User: The target is a nucleotidyltransferase, with this sequence: MRSDTERLRDILEAIENIEKYTKQGKQRFEQDELVYTWIVYHLQIIGEASSAMSKTFMENHLEIPWRDMIDFRNILVHEYFQIDSRIIWKVVTEELPNLKKMVLEILKKLHD

The starting minibinder is: SLEEEIYMYRPVLGSLAAKMARLERKAASGEGLTPKEADFYRQLAALYNKFARKLEEVIRAYERERGRQ

The predicted pose of the binder on its target:
């Protein structure tokens, strides 16, 4: 059974896998179906890990938008082809950096 | 690189297949699929088949570089 800490590391790894390709620019994201699908896949992983997080852990770390990530994953799973790619791009460039910062801060405290 | 593309295609194909399998199980359950779900399945299958063919091409190219026929 994966711990909350291990799930948090899964979230961090998924963010890093997304960043590898967002750093290559919006045009590649829009024009490369494999890159687009890879990014969406890892966004789904983030939501899945969030959904599996213990209730106590989530209550202790309300700075992380757990519900938003879970809800977004549900949209990605069920309405994949209807999602506007501009929404995906905004999430990964405008929201993920802050999530990464929060995850790293929590992991640092847990390690210490 | 060709290795990087192979690395990316495998989990992406797995994710598409998982979505298709869930819909296949629902179709078999007796309720069937709504028209929207059936269309979603067709789009997933089309993308899966496209990526599977591309992965096959990448694997062949990778093996030619290594094997030197």

All structures and effects here are computed by comparing predicted interfaces, and none is measured.

Can you help me understand how F51→I in the binder affects recognition of the target?

Reply: Predicted recognition suffers badly. F51, in the binder's second helix, rests against the target's E33 and T37, and with isoleucine the binder has no reliable placement. A shorter, branched side chain probably cannot cover the same surface as the ring.

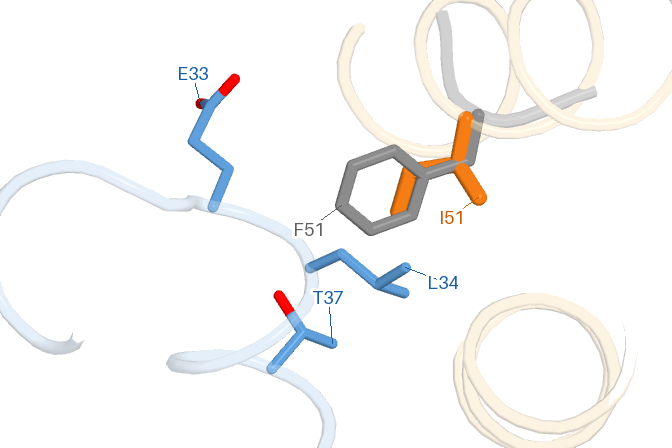
F51→I overlaid on the parent's pose near target E33, L34 and T37, with the old side chain gray, the new one orange and target residues blue. These views use one predicted model apiece and draw its polar contacts as dashes; the text follows the consensus of the predictions, so the two can differ.

User: Weaker or stronger: the binder with V12→L?

Reply: Much weaker, by prediction. V12, in the first helix, nestles among the target's L34, T37 and W38. Leucine leaves the binding arrangement uncertain, which suggests there is little room for a longer side chain.

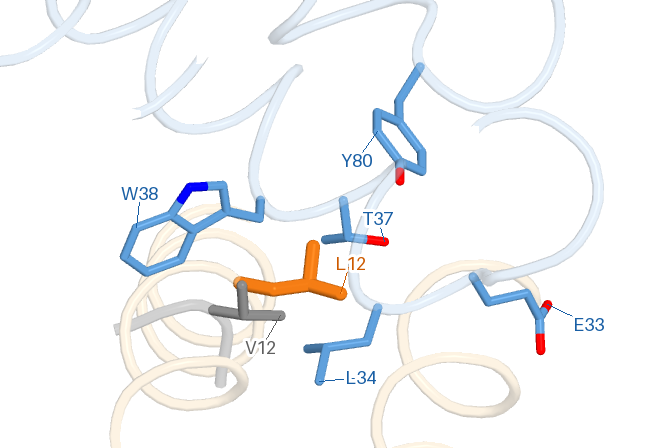
V12→L overlaid on the parent's pose near target L34, T37 and W38.

User: Is the K19→L variant worth pursuing for binding?

Reply: Yes, it is predicted to bind better, and it becomes the parent sequence. K19, in the first helix, hydrogen-bonds to the target's Q44 and touches V77. Leucine gives up the bond but stays against V77, a nonpolar neighbour that plausibly suits it better than it suits a charged lysine.

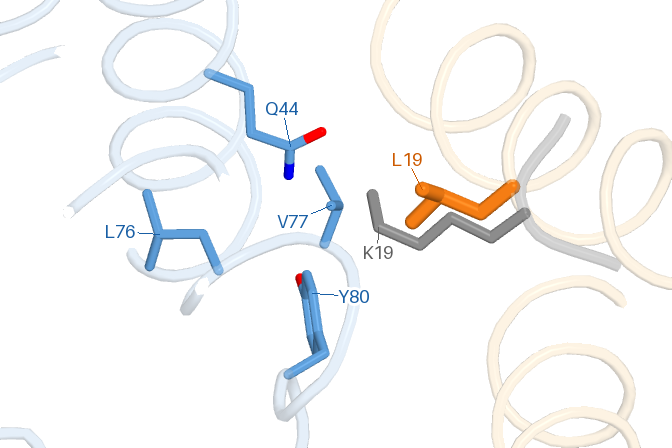
K19→L with target Q44, L76, V77 and Y80.

User: What does K50→H do to recognition?

Reply: Modelled recognition falls sharply. The second helix's K50 forms a salt bridge with the target's E33, and with histidine no dependable complex emerges. Histidine is shorter and mostly uncharged, so it is probably a poor partner for that glutamate.

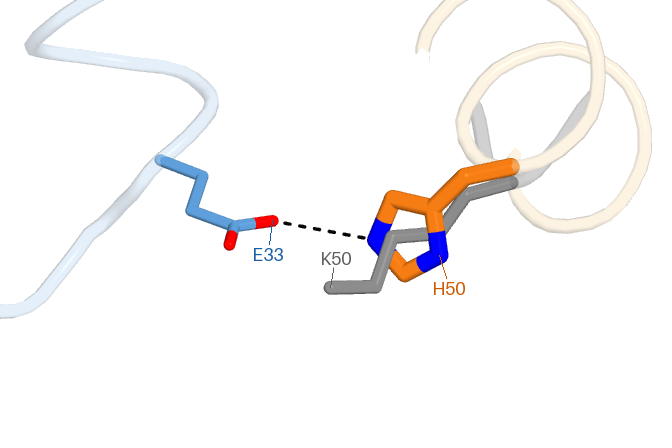
K50→H beside target E33.

User: Is binding weaker or stronger with L44→I?

Reply: Weaker, in the prediction. Both side chains meet the target's F81 from the second helix, so the contacts don't explain the drop. Isoleucine branches closer to the backbone, which may suit the helix or the fit less well.

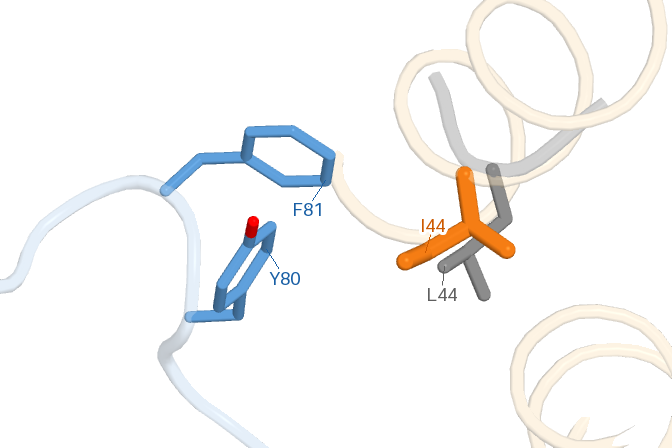
L44→I near target Y80 and F81.

User: Does F51→V merit pursuing?

Reply: No, it is expected to bind far worse. The ring that lies against the target's E33 and T37 is gone, and the docking becomes uncertain. As with isoleucine, a smaller hydrophobic side chain seems unable to stand in for phenylalanine.

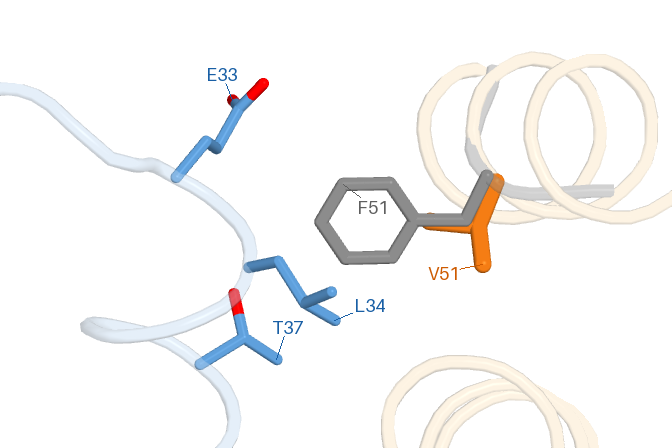
F51→V overlaid on the parent's pose near target E33, L34 and T37.

User: How does L47→F affect recognition?

Reply: Predicted recognition suffers greatly. In the parent sequence, L47 on the second helix touches the target's E33 and F81. Phenylalanine keeps F81 but trades E33 for Y80, while the binder's V12 loses the target's L34. The bulkier ring may shift how the helices sit.

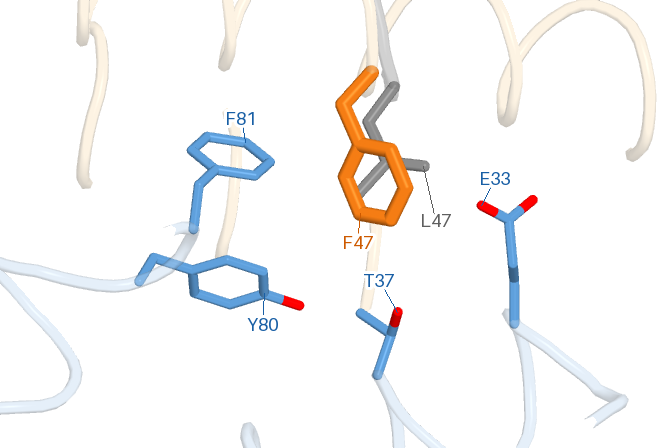
L47→F with target E33, T37, Y80 and F81.

User: Weaker or stronger with Y7→M?

Reply: Neither; predicted binding is about the same, and the parent sequence stays. Y7, in the first helix, leans on the target's W38, whereas methionine only grazes it. That aromatic contact appears to add little.

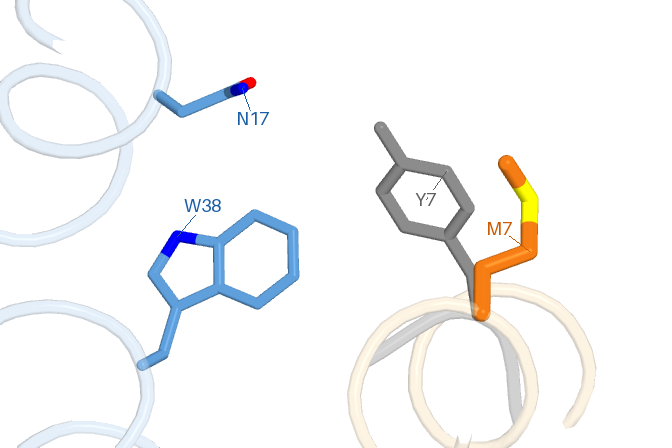
Y7→M near target N17 and W38.

User: Is K36→M worth taking further?

Reply: No, its computed binding is far worse. K36, in the second helix, only brushes the target's Q82, yet methionine leaves the binder without a trustworthy position. So faint a contact doesn't explain the loss.

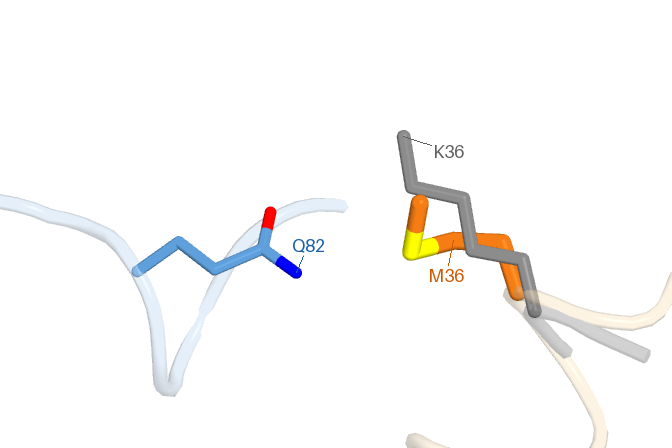
K36→M overlaid on the parent's pose near target Q82.

User: What is the effect of E4→Y on recognition?

Reply: Recognition is predicted to suffer severely. E4, early in the first helix, makes a salt bridge with the target's K20 and a hydrogen bond to Y21. With tyrosine the pose is unresolved, probably because a bulky, neutral ring cannot replace a carboxylate that serves both partners.

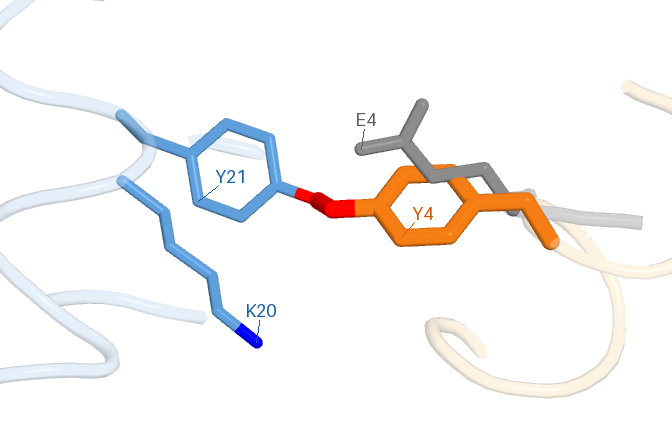
E4→Y beside target K20 and Y21.

User: Does K36→F make the binder weaker or stronger?

Reply: Far weaker, as modelled, again with no clear placement. Lysine's faint contact with the target's Q82 offers no explanation. Since both hydrophobic replacements fare badly, its charge or polarity may matter indirectly.

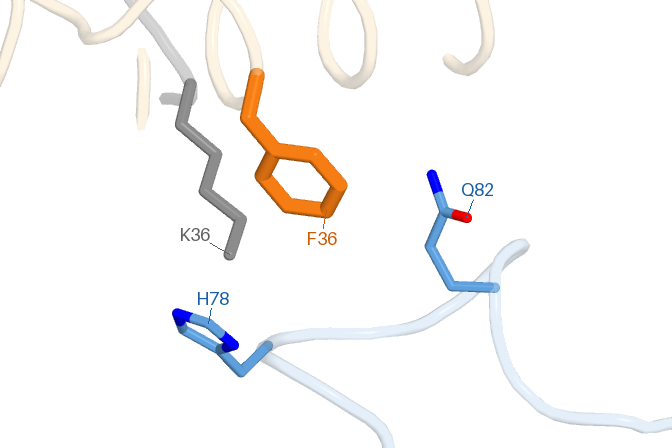
K36→F near target H78 and Q82.

User: Is the M8→Q variant worth pursuing?

Reply: No, it is predicted to bind much worse. M8 reaches from the first helix into a patch formed by the target's Y21, L34, V35 and W38. Glutamine is similar in length, but the complex becomes uncertain, likely because a polar amide is costly to bury among such nonpolar groups.

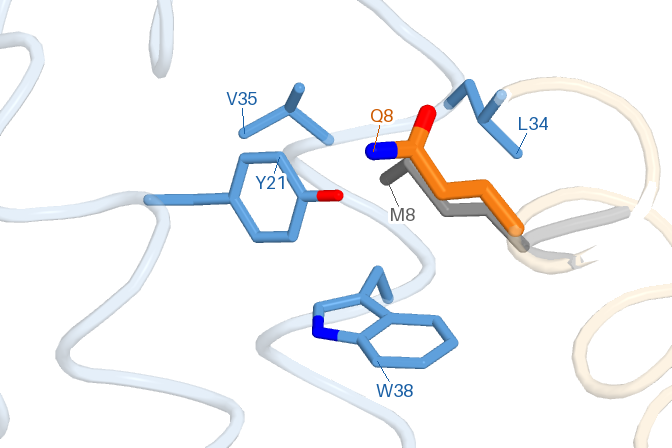
M8→Q overlaid on the parent's pose near target Y21, L34, V35 and W38.

User: How does recognition respond to P11→E?

Reply: Predicted recognition improves, and the swap joins K19→L in the parent sequence. P11, in the first helix, sits against the target's W38 and Y41. Glutamate keeps the W38 contact and hydrogen-bonds to Y41, although the binder's M8 loses the target's V35. The gain could come from the new bond or from removing a proline, which tends to disrupt helices.

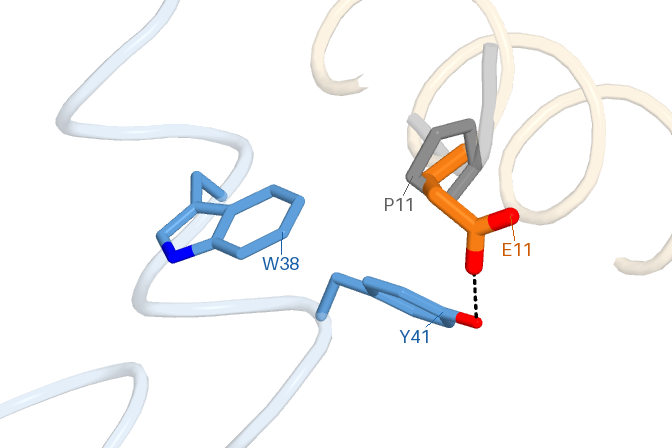
P11→E with target W38 and Y41.

User: Weaker or stronger: the binder with S15→W?

Reply: Stronger, by prediction, so this swap also enters the parent sequence. From the first helix, S15 reaches only the target's Y41. Tryptophan spreads across T37, V40, Y41, Q44 and Y80, apparently filling a largely nonpolar space that serine leaves open.

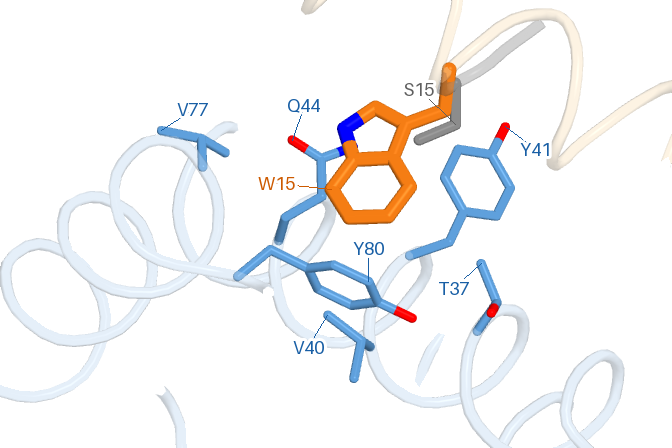
S15→W among target T37, V40, Y41, Q44, V77 and Y80.

User: Is L47→F worth pursuing in this parent sequence?

Reply: Not for binding, which is predicted to be essentially unchanged, so leucine stays. This time phenylalanine keeps leucine's contacts with the target's E33 and F81 and adds T37 and Y80, while the binder's V12 again loses the target's L34. Gains and losses may cancel. The same swap is very costly before E11 and W15 are present, so its effect seems to depend on its surroundings.

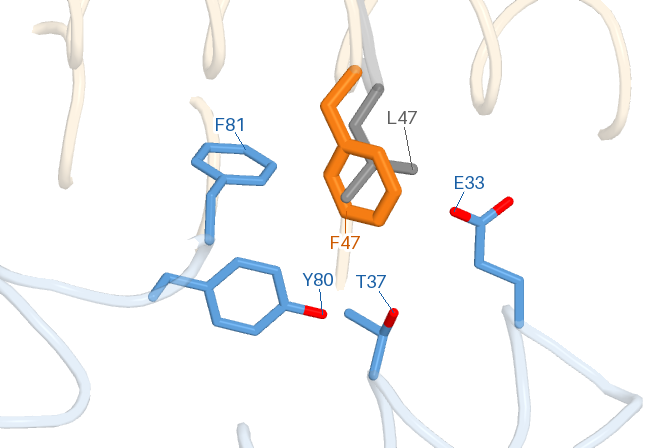
L47→F in the updated parent, with target E33, T37, Y80 and F81.

User: What does W15→A mean for recognition?

Reply: Modelled recognition suffers, and tryptophan stays. Alanine keeps the target's Y41 but cannot reach T37, V40, Q44 or Y80. Elsewhere, the binder's R22 loses a hydrogen bond to the backbone of target V77, and the binder's F51 loses L34, though its L47 picks up Y80. Like the serine comparison, this points to a site that rewards a large side chain.

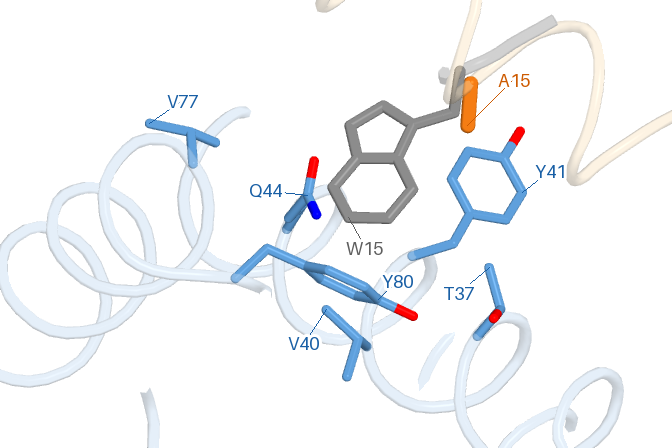
W15→A among target T37, V40, Y41, Q44, V77 and Y80.

User: Is binding weaker or stronger with R22→A?

Reply: Neither, according to the prediction, and the swap is not kept. R22, in the first helix, hydrogen-bonds to the backbone of the target's V77, while alanine makes no lasting contact. The bond appears dispensable, so it is unlikely to explain the drop with W15→A.

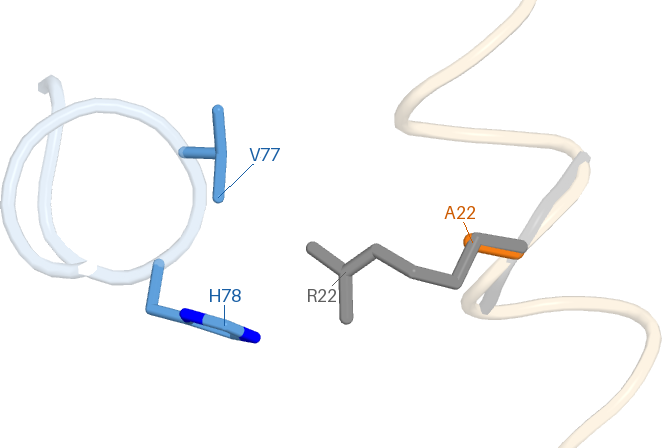
R22→A near target V77 and H78.

User: Does E11→K merit pursuing for binding?

Reply: Not for binding; the prediction is about the same, so glutamate stays. Lysine still lies against the target's W38 and Y41 but lacks the hydrogen bond to Y41. Neither that bond nor a negative charge seems essential. The advantage over proline more likely comes from a long, helix-friendly side chain resting on those rings.

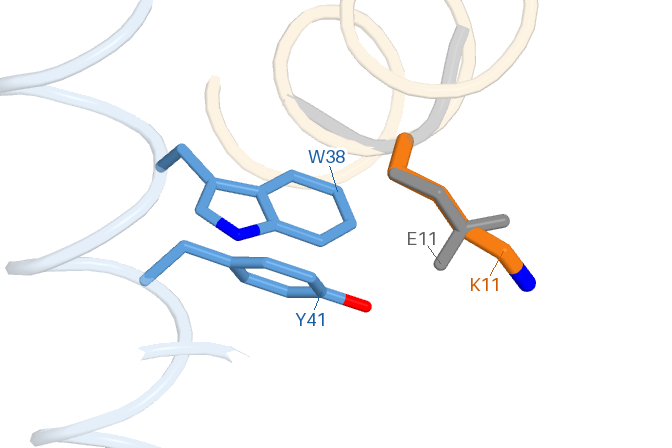
E11→K with target W38 and Y41.

User: Which design is best overall, and what does this target want from a binder?

Reply: The best carries K19→L, P11→E and S15→W. It is predicted to bind far better than the start, with a confidently modelled interface. Its sequence is: SLEEEIYMYREVLGWLAALMARLERKAASGEGLTPKEADFYRQLAALYNKFARKLEEVIRAYERERGRQ

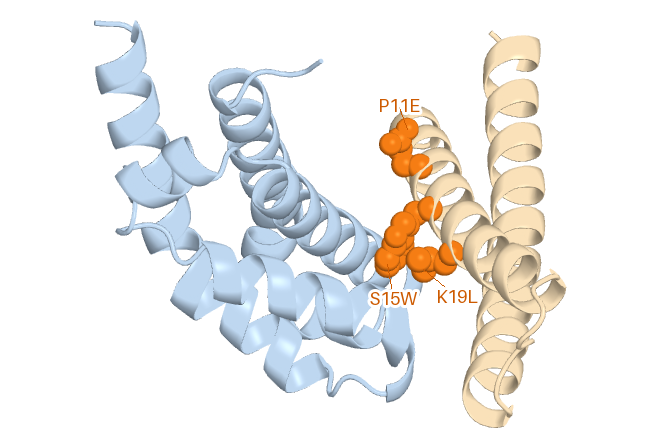
The final complex, with the target pale blue, the binder pale orange and the side chains that differ from the start as orange spheres.

On the binder's first helix, the predictions favor nonpolar side chains sized to their sites: M8 and a compact V12 against the target's L34 and W38, a large W15 over the T37, V40, Y41 and Y80 patch, and L19 beside V77. Position 11 does best with a long, helix-friendly residue, seemingly of either charge. Y7 and R22 look replaceable.

On the second helix, they favor the ring of F51 against the target's E33, L34 and T37, and leucines at 44 and 47 against F81. The binder's F40 and Q43 also meet F81 but are untested. Charged partners appear important too: the binder's E4 for the target's K20, and its K50 for E33.

The predictions argue against a polar residue at binder position 8, extra bulk at 12, proline at 11, a small residue at 15, isoleucine at 44 and smaller branched side chains at 51. Phenylalanine at 47 is neutral at best. They also favor keeping both salt bridges and avoiding hydrophobic replacements for K36, even though it scarcely reaches the target.